Redesigning a minibinder for transcription initiation factor TFB

The target is transcription initiation factor TFB from Natrinema; the sequence shown may be one domain of it.

Target sequence: MNVELELPAQPIAATDRILRLATELEVPDHVRRRALELAQRACERGLTIGCRPSGVAAGCLYLAAQRVGLCLSQQRIADIASTSPNTLRSRRDELLEIDT

Starting design, the binder: SFTLANRAFFAYDDPPSNDKAAIRLLKAYIKEVKKRDGKSKKGKKKIKLAKQAIKLIKKDETDKALEVLQELNKLQ

Predicted structure:
Amino acid sequence: MNVELELPAQPIAATDRILRLATELEVPDHVRRRALELAQRACERGLTIGCRPSGVAAGCLYLAAQRVGLCLSQQRIADIASTSPNTLRSRRDELLEIDT
Amino acid sequence: SFTLANRAFFAYDDPPSNDKAAIRLLKAYIKEVKKRDGKSKKGKKKIKLAKQAIKLIKKDETDKALEVLQELNKLQ
């Protein structure tokens, strides 16, 4: 029997946006990795349905940075991500449920 | 990793902003740096930036205050 279903392994659009954000913001590798893990987990839990990739990426990077005390302002991240601080905060709040 | 300087940044940046808490945390930060490291070049820079951040917060110069707080936190 051949398994024909290939599940998306990751949220490719948000992944691209996180990599670009992390580069421009010059974040440490461990922050970038955690942001990618959050995006993957959010996708697996259905939290990204109906969300723009830019907002998901901004929320993931902000929360990952906040958790290790890397101080990047919400406005700066939102500007680079082409989203808003309001959207960033909404995505951040949703991600808190899966941030372990 | 949740230093007094970190906590001051997030108290100020994440709505609802708490200017009084941020200033209180920065004043405590200055006292701690003076005690532990006040004579070193790095310690003097930390104190200067923290005092500058307090001044900017009191003047409601939000963008500049956040920039100074970010620079301060890079020294942690």

Every structure and every outcome below is computed, not measured in a laboratory.

1. Q: The starting design is the first template. What happens when its helix 4 takes two substitutions, L66I and N73F? In the template, binder Leu66 rests against target Ser73, and binder Asn73 against target Cys71.

A: Predicted affinity falls sharply, and the template stays as it is. The model finds no dependable placement for this variant, so its new contacts cannot be read. Phe is much bulkier than Asn and may crowd the space near Cys71, but the round cannot separate the two substitutions.

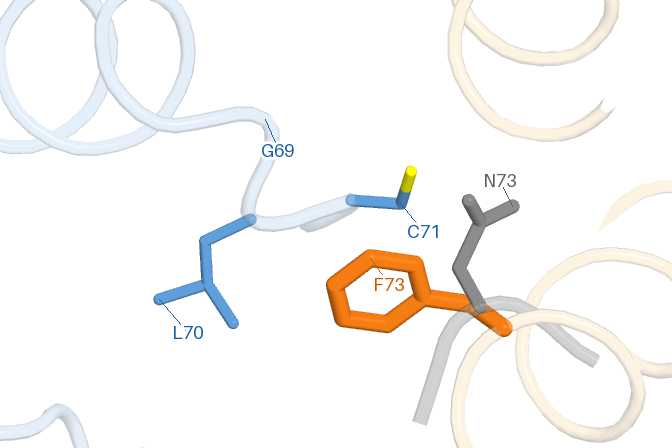
Close-up of N73F, with the old side chain in gray, the new one in orange and target residues Gly69, Leu70 and Cys71 in blue. The close-ups each come from a single predicted structure, whose polar contacts are dashed; the discussion ignores those that don't recur across predictions.

2. Q: How does the template respond to S1E, F9Y and D13Q together? Binder Ser1, in a loop, has no steady contact. In helix 1, Phe9 lies against target Cys71, Leu72 and Ser73, while Asp13 touches Ser73 and its side chain hydrogen-bonds to the backbone of Gln74.

A: The modelled interface deteriorates badly, and the template is kept. Again there is no trustworthy pose to read. One possible reason is that Tyr adds a polar group to a ring that was packed against the target, though any of the three substitutions could be responsible.

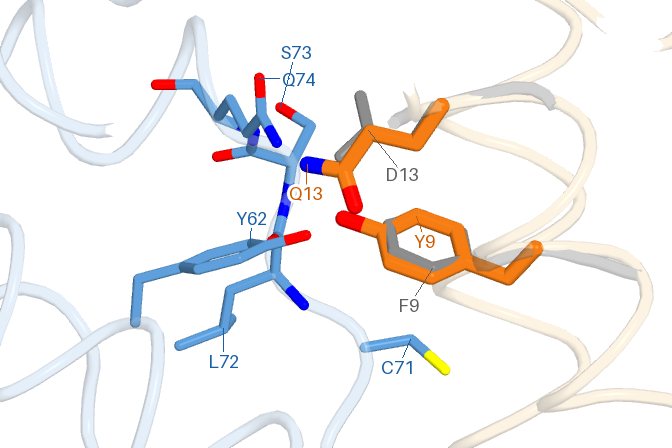
Close-up of F9Y and D13Q, laid onto the earlier design's pose, with target residues Tyr62, Cys71, Leu72, Ser73 and Gln74.

3. Q: What do N6Q and P15G do? Binder Asn6, in helix 1, makes only slight contact with target Gly69 and Cys71. Binder Pro15, in a loop, sits against target Arg89.

A: The modelled interaction gets stronger, and this variant becomes the template. The Gln6 side chain now hydrogen-bonds to the backbone of Gly69, perhaps because it is longer than Asn. Gly15 has no steady contact. Elsewhere, binder Phe2 reaches target Gln66, and the binder's Gln70 side chain bonds to the backbone of Cys71. The two substitutions share the credit.

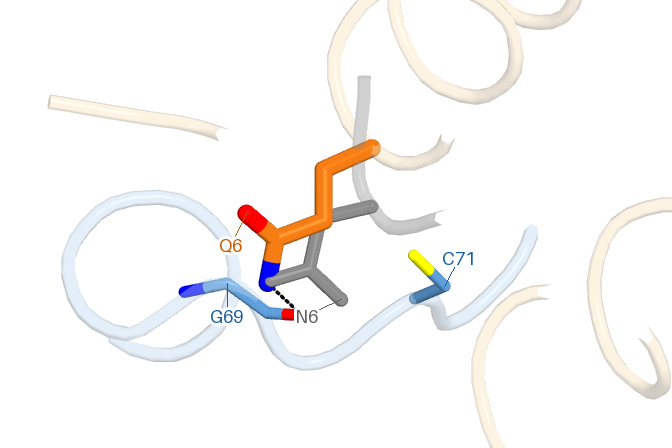
Close-up of N6Q, with target residues Gly69 and Cys71.

4. Q: What follows from F2Y, Q6L and N73Q? Binder Phe2, in a loop, packs against target Gln66 and Gly69; Gln6 holds its hydrogen bond to the backbone of Gly69; Asn73 touches Cys71.

A: This variant comes out far behind in the prediction, so the template does not change. No reliable pose emerges. Leu has no polar group in its side chain, so it cannot replace the hydrogen bond of Gln6. That is a likely cost, but not necessarily the only one.

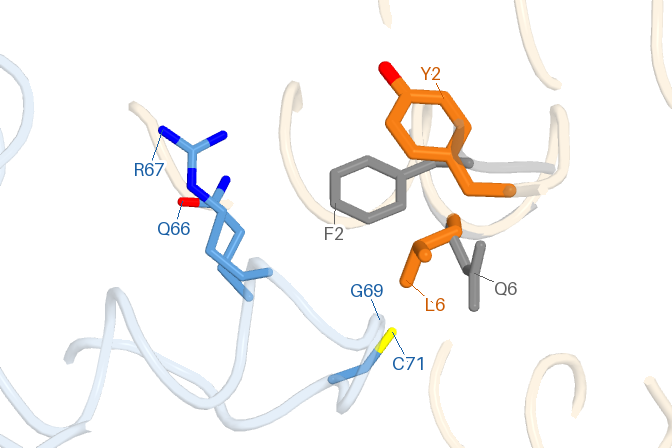
Close-up of F2Y and Q6L, laid onto the earlier design's pose, with target residues Gln66, Arg67, Gly69 and Cys71.

5. Q: How does the template take F10M with N73E? Binder Phe10, in helix 1, covers target Gln66, Gly69 and Cys71, and Asn73 still rests on Cys71.

A: The pair is computed to be strongly unfavorable, and the template stands. The model offers no settled pose. Met is greasy but lacks the flat aromatic ring of Phe, which may matter here; the larger, charged Glu73 is an equally open suspect.

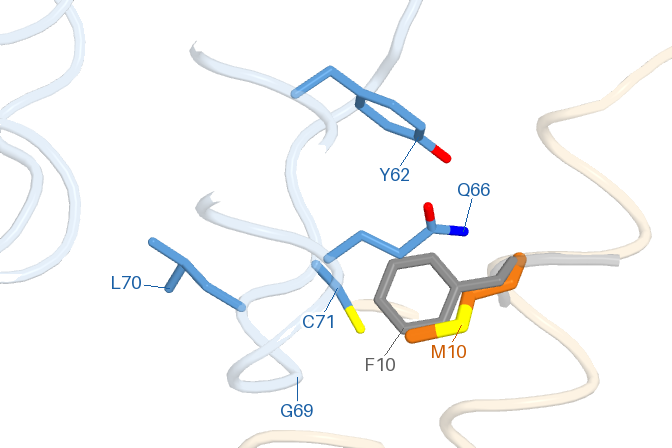
Close-up of F10M, with target residues Tyr62, Gln66, Gly69, Leu70 and Cys71.

6. Q: What is the effect of D60G, D63N and Q70E? Binder Asp60, in a loop, and Asp63, in helix 4, have no steady contact. Gln70, also in helix 4, hydrogen-bonds through its side chain to the backbone of Cys71.

A: Predicted affinity rises, and the variant becomes the new template. Glu70 now lies against Cys71, bonds to the backbone of Ser73 and forms a salt bridge with target Arg76. The opposite charges probably help, although the round does not isolate Q70E. Asn63 brushes Gln75. Phe10 and Asp13 both gain contact with target Tyr62, Gln6 now packs against Cys71, and Phe2 lets go of Gln66.

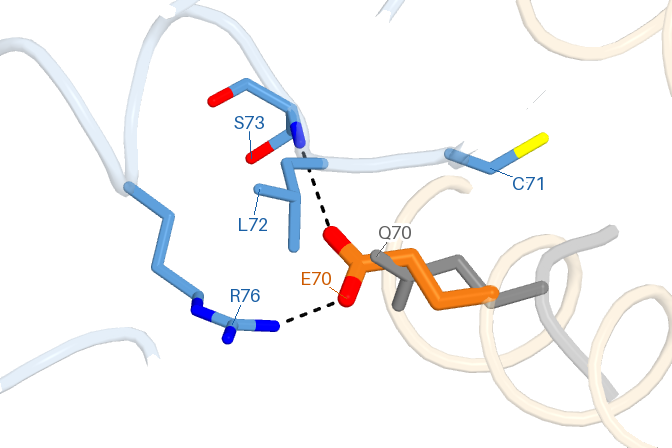
Close-up of Q70E, with target residues Cys71, Leu72, Ser73 and Arg76.

7. Q: What if N63L is combined with E70Q? Binder Asn63 only grazes target Gln75, while Glu70 holds Cys71, the backbone of Ser73 and the salt bridge with Arg76.

A: The modelled interaction gets weaker, and the template is retained. Leu63 does pack against Gln75, but Gln70 goes back to a single hydrogen bond with the backbone of Cys71. Being neutral, it cannot form the salt bridge, which probably contributes. Phe10 and Asp13 also lose Tyr62, and Leu66 loses Ser73.

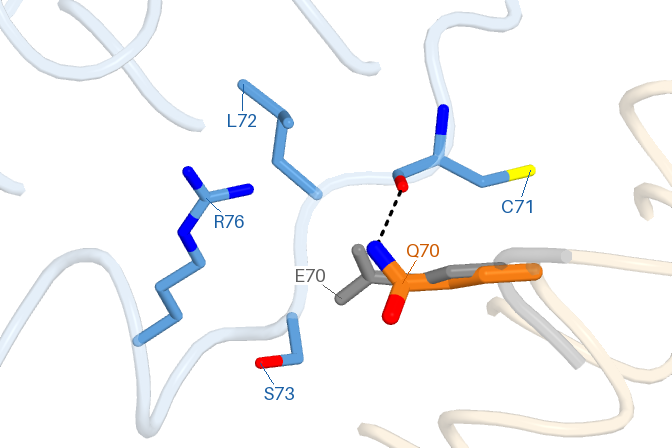
Close-up of E70Q, with target residues Cys71, Leu72, Ser73 and Arg76.

8. Q: How do L66F, E70R and N73Q fare together in helix 4? In the template, Leu66 touches target Ser73, Asn73 touches Cys71, and Glu70 keeps its bonds to Ser73 and Arg76.

A: Predicted affinity falls steeply, and the template remains. Phe66 and Gln73 keep the contacts of the residues they replace, but Arg70 has no steady partner, and Phe10 loses Tyr62. A likely factor is that Arg70 and target Arg76 are both positive and repel each other.

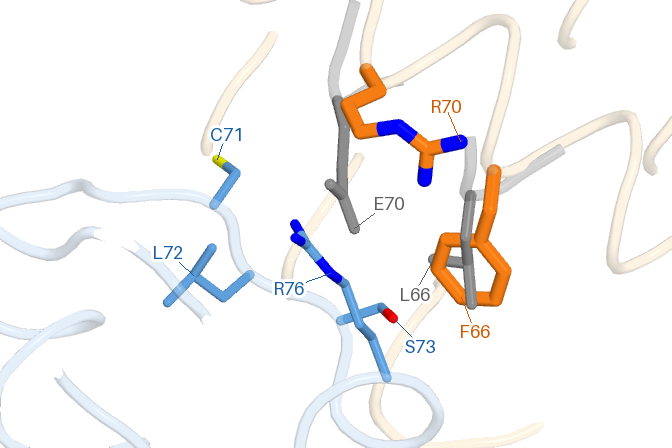
Close-up of L66F and E70R, with target residues Cys71, Leu72, Ser73 and Arg76.

9. Q: Does T62K, alone in helix 4, matter? Binder Thr62 has no steady contact with the target.

A: The prediction is essentially level, and the template is left alone. Lys62 has no steady contact either. Phe10 loses its touch on target Tyr62, yet the overall result hardly moves, which suggests that this one contact is not decisive.

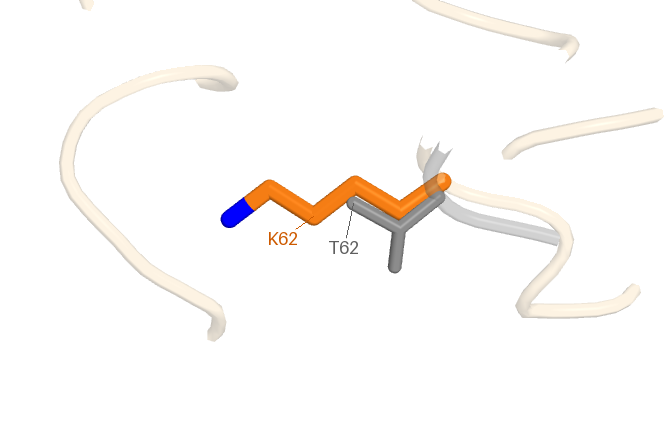
Close-up of T62K, where no target residue is close enough to be drawn.

10. Q: What do S17T, N18D and E70Y bring? Binder Ser17 and Asn18, both in a loop, touch nothing steadily; Glu70 has its salt bridge with target Arg76 and its bond to the backbone of Ser73.

A: The set is computed to be unfavorable, and the template holds. Tyr70 makes only light contact with Cys71, Leu72 and Arg76, and residues 17 and 18 still touch nothing. Phe2 gains Val68 and Asp14 gains a hydrogen bond to Gln66, while Phe10 loses Tyr62. Tyr carries no negative charge to pair with Arg76, a plausible reason for the drop.

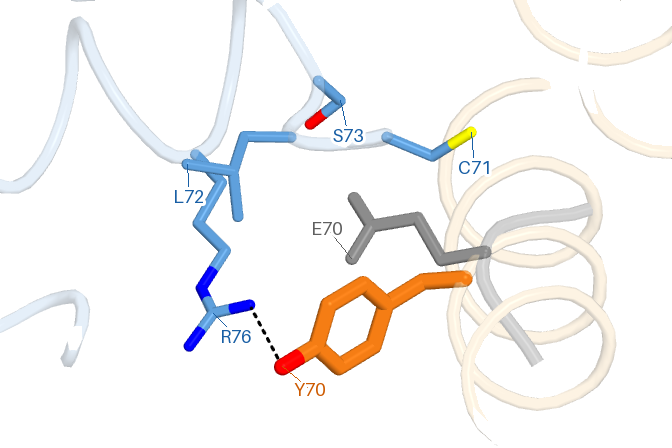
Close-up of E70Y, with target residues Cys71, Leu72, Ser73 and Arg76.

11. Q: What becomes of the template with F9H and L66R? Binder Phe9 packs against target Cys71, Leu72 and Ser73, and Leu66 against Ser73.

A: The modelled interface deteriorates severely, so the template carries on. There is no dependable pose. Both substitutions put a more polar side chain where a greasy one was packed, which may explain the loss, but their shares cannot be told apart.

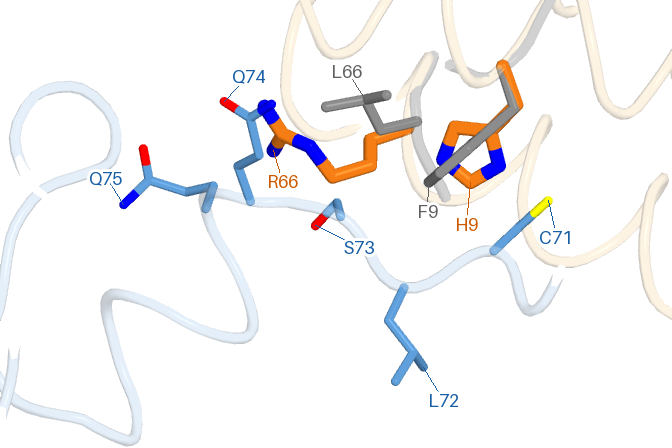
Close-up of F9H and L66R, laid onto the earlier design's pose, with target residues Cys71, Leu72, Ser73, Gln74 and Gln75.

12. Q: What does F10K do on its own? Binder Phe10 packs against target Tyr62, Gln66, Gly69 and Cys71.

A: Predicted affinity drops heavily, and the template is unchanged. With a single substitution, the loss belongs to F10K. Lys10 keeps only a light touch on Gln66, Phe2 leaves Arg67, and the salt bridge from Asp14 to Arg92 disappears. A flexible, charged chain is probably a poor substitute for an aromatic ring here.

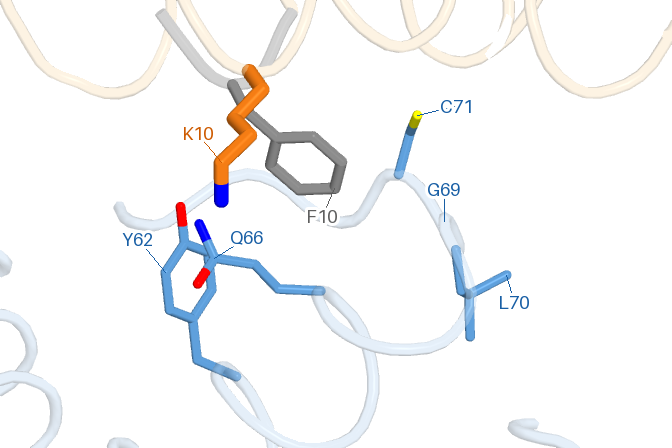
Close-up of F10K, with target residues Tyr62, Gln66, Gly69, Leu70 and Cys71.

13. Q: How does the template respond to D14N and L66S? Binder Asp14, in a loop, hydrogen-bonds to target Gln74 and forms a salt bridge with Arg92; Leu66 packs against Ser73.

A: The variant comes out behind in the prediction, and the template persists. Asn14 barely contacts Gln74 and Arg92, and Ser66 barely contacts Ser73. Phe2 also loses Arg67, and Phe10 loses Tyr62. Neutral Asn cannot form a salt bridge with Arg92, a likely part of the cost.

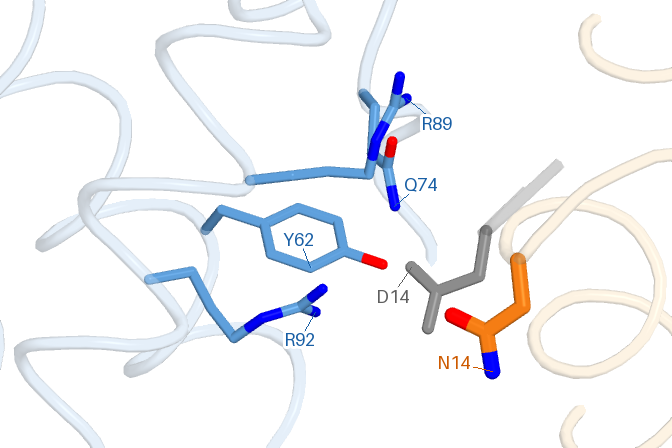
Close-up of D14N, with target residues Tyr62, Gln74, Arg89 and Arg92.

14. Q: What happens with N63A and N73R in helix 4? Binder Asn63 only skims target Gln75, and Asn73 rests on Cys71.

A: The modelled interaction becomes much weaker, and the template stays in place. Ala63 touches nothing steadily, while Arg73 still lies against Cys71. Phe10 and Asp13 lose Tyr62. These contacts do not fully explain so large a drop; the much greater size of Arg may disturb the fit.

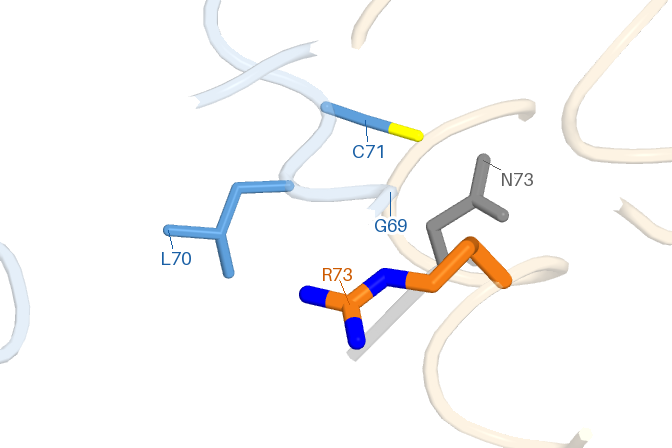
Close-up of N73R, with target residues Gly69, Leu70 and Cys71.

15. Q: What if D14N and E70Q are made together? Binder Asp14 pairs with target Arg92 and bonds to Gln74; Glu70 pairs with Arg76 and bonds to the backbone of Ser73.

A: The pair is computed to be highly unfavorable, and the template survives. Asn14 keeps Gln74 and Gln70 bonds to the backbone of Cys71, but both salt bridges are gone, as expected when two negative charges are removed. Gln6 also loses Cys71, and Phe10 and Asp13 lose Tyr62.

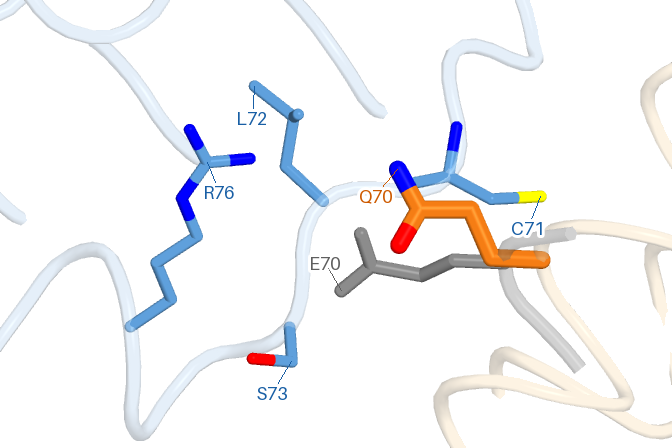
Close-up of E70Q, with target residues Cys71, Leu72, Ser73 and Arg76.

16. Q: Does K35A, in helix 2, change anything? Binder Lys35 has no steady contact with the target.

A: The modelled interface stays about the same, and the template is not replaced. Ala35 has no steady contact either, which fits a position away from the interface.

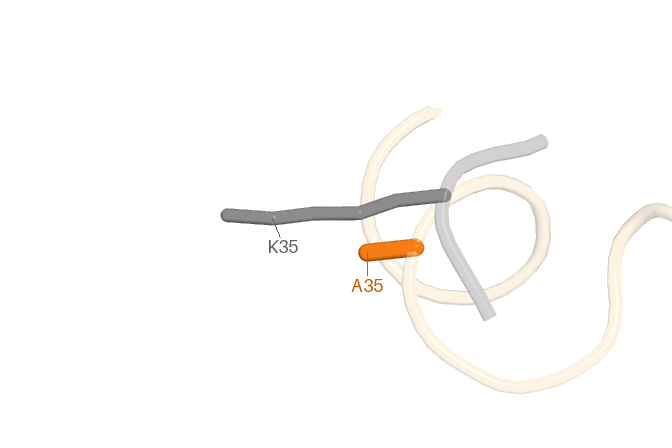
Close-up of K35A, where no target residue is close enough to be drawn.

17. Q: What does D19P do, also in helix 2? Binder Asp19 has no steady contact with the target.

A: The modelled interface improves, and this variant becomes the template. Pro19 touches nothing itself, so its effect must be indirect. Phe2 moves from Arg67 to Val68, Asp14 gains a hydrogen bond to Gln66, and Glu70 reaches Leu72, while Phe10 loses Tyr62. Proline restricts the backbone, which may help, but the contacts do not show how.

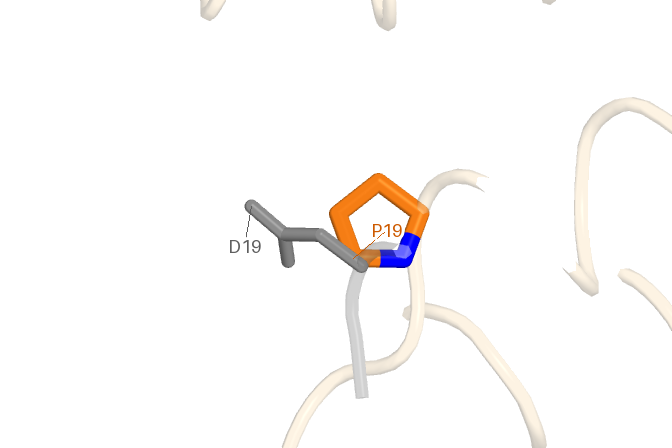
Close-up of D19P, where no target residue is close enough to be drawn.

The last template is the best design overall, with a predicted interface far stronger than the starting one. It carries N6Q, P15G, D19P, D60G, D63N and Q70E.

Final design: SFTLAQRAFFAYDDGPSNPKAAIRLLKAYIKEVKKRDGKSKKGKKKIKLAKQAIKLIKKGETNKALEVLEELNKLQ

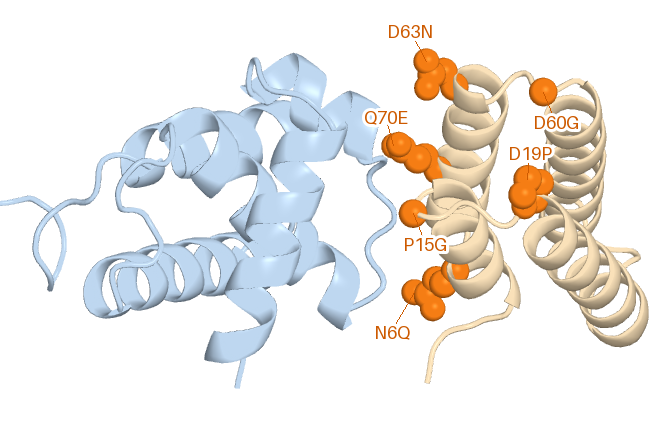
The whole final complex, with the target in pale blue, the binder in pale orange and the side chains that differ from the start as orange spheres.

What does this target want from a binder? The predictions favor aromatic rings at binder positions 9 and 10, lying against the target stretch around Gly69 to Ser73. The evidence is firmest at 10, where Lys alone is very costly; at 9, Tyr and His fail only in company. Phe2 adds greasy contact nearby.

Around the rings, the predictions favor negative charge facing the target's arginines: Glu70 toward Arg76 and Asp14 toward Arg92. Gln, Arg and Tyr at 70, and Asn at 14, all appear in weaker variants, though always alongside other substitutions. Gln6 suits the backbone of Gly69, and Asp13 suits Gln74.

In helix 4, Leu66 and the compact Asn73 look best left alone. Every replacement tried there accompanies a loss, but none was tested by itself. Positions 35 and 62, away from the contacts, tolerate change, and D19P shows that a residue touching nothing can still matter. What to avoid, then, is losing the ring at 10, placing positive charge beside Arg76, and enlarging position 73.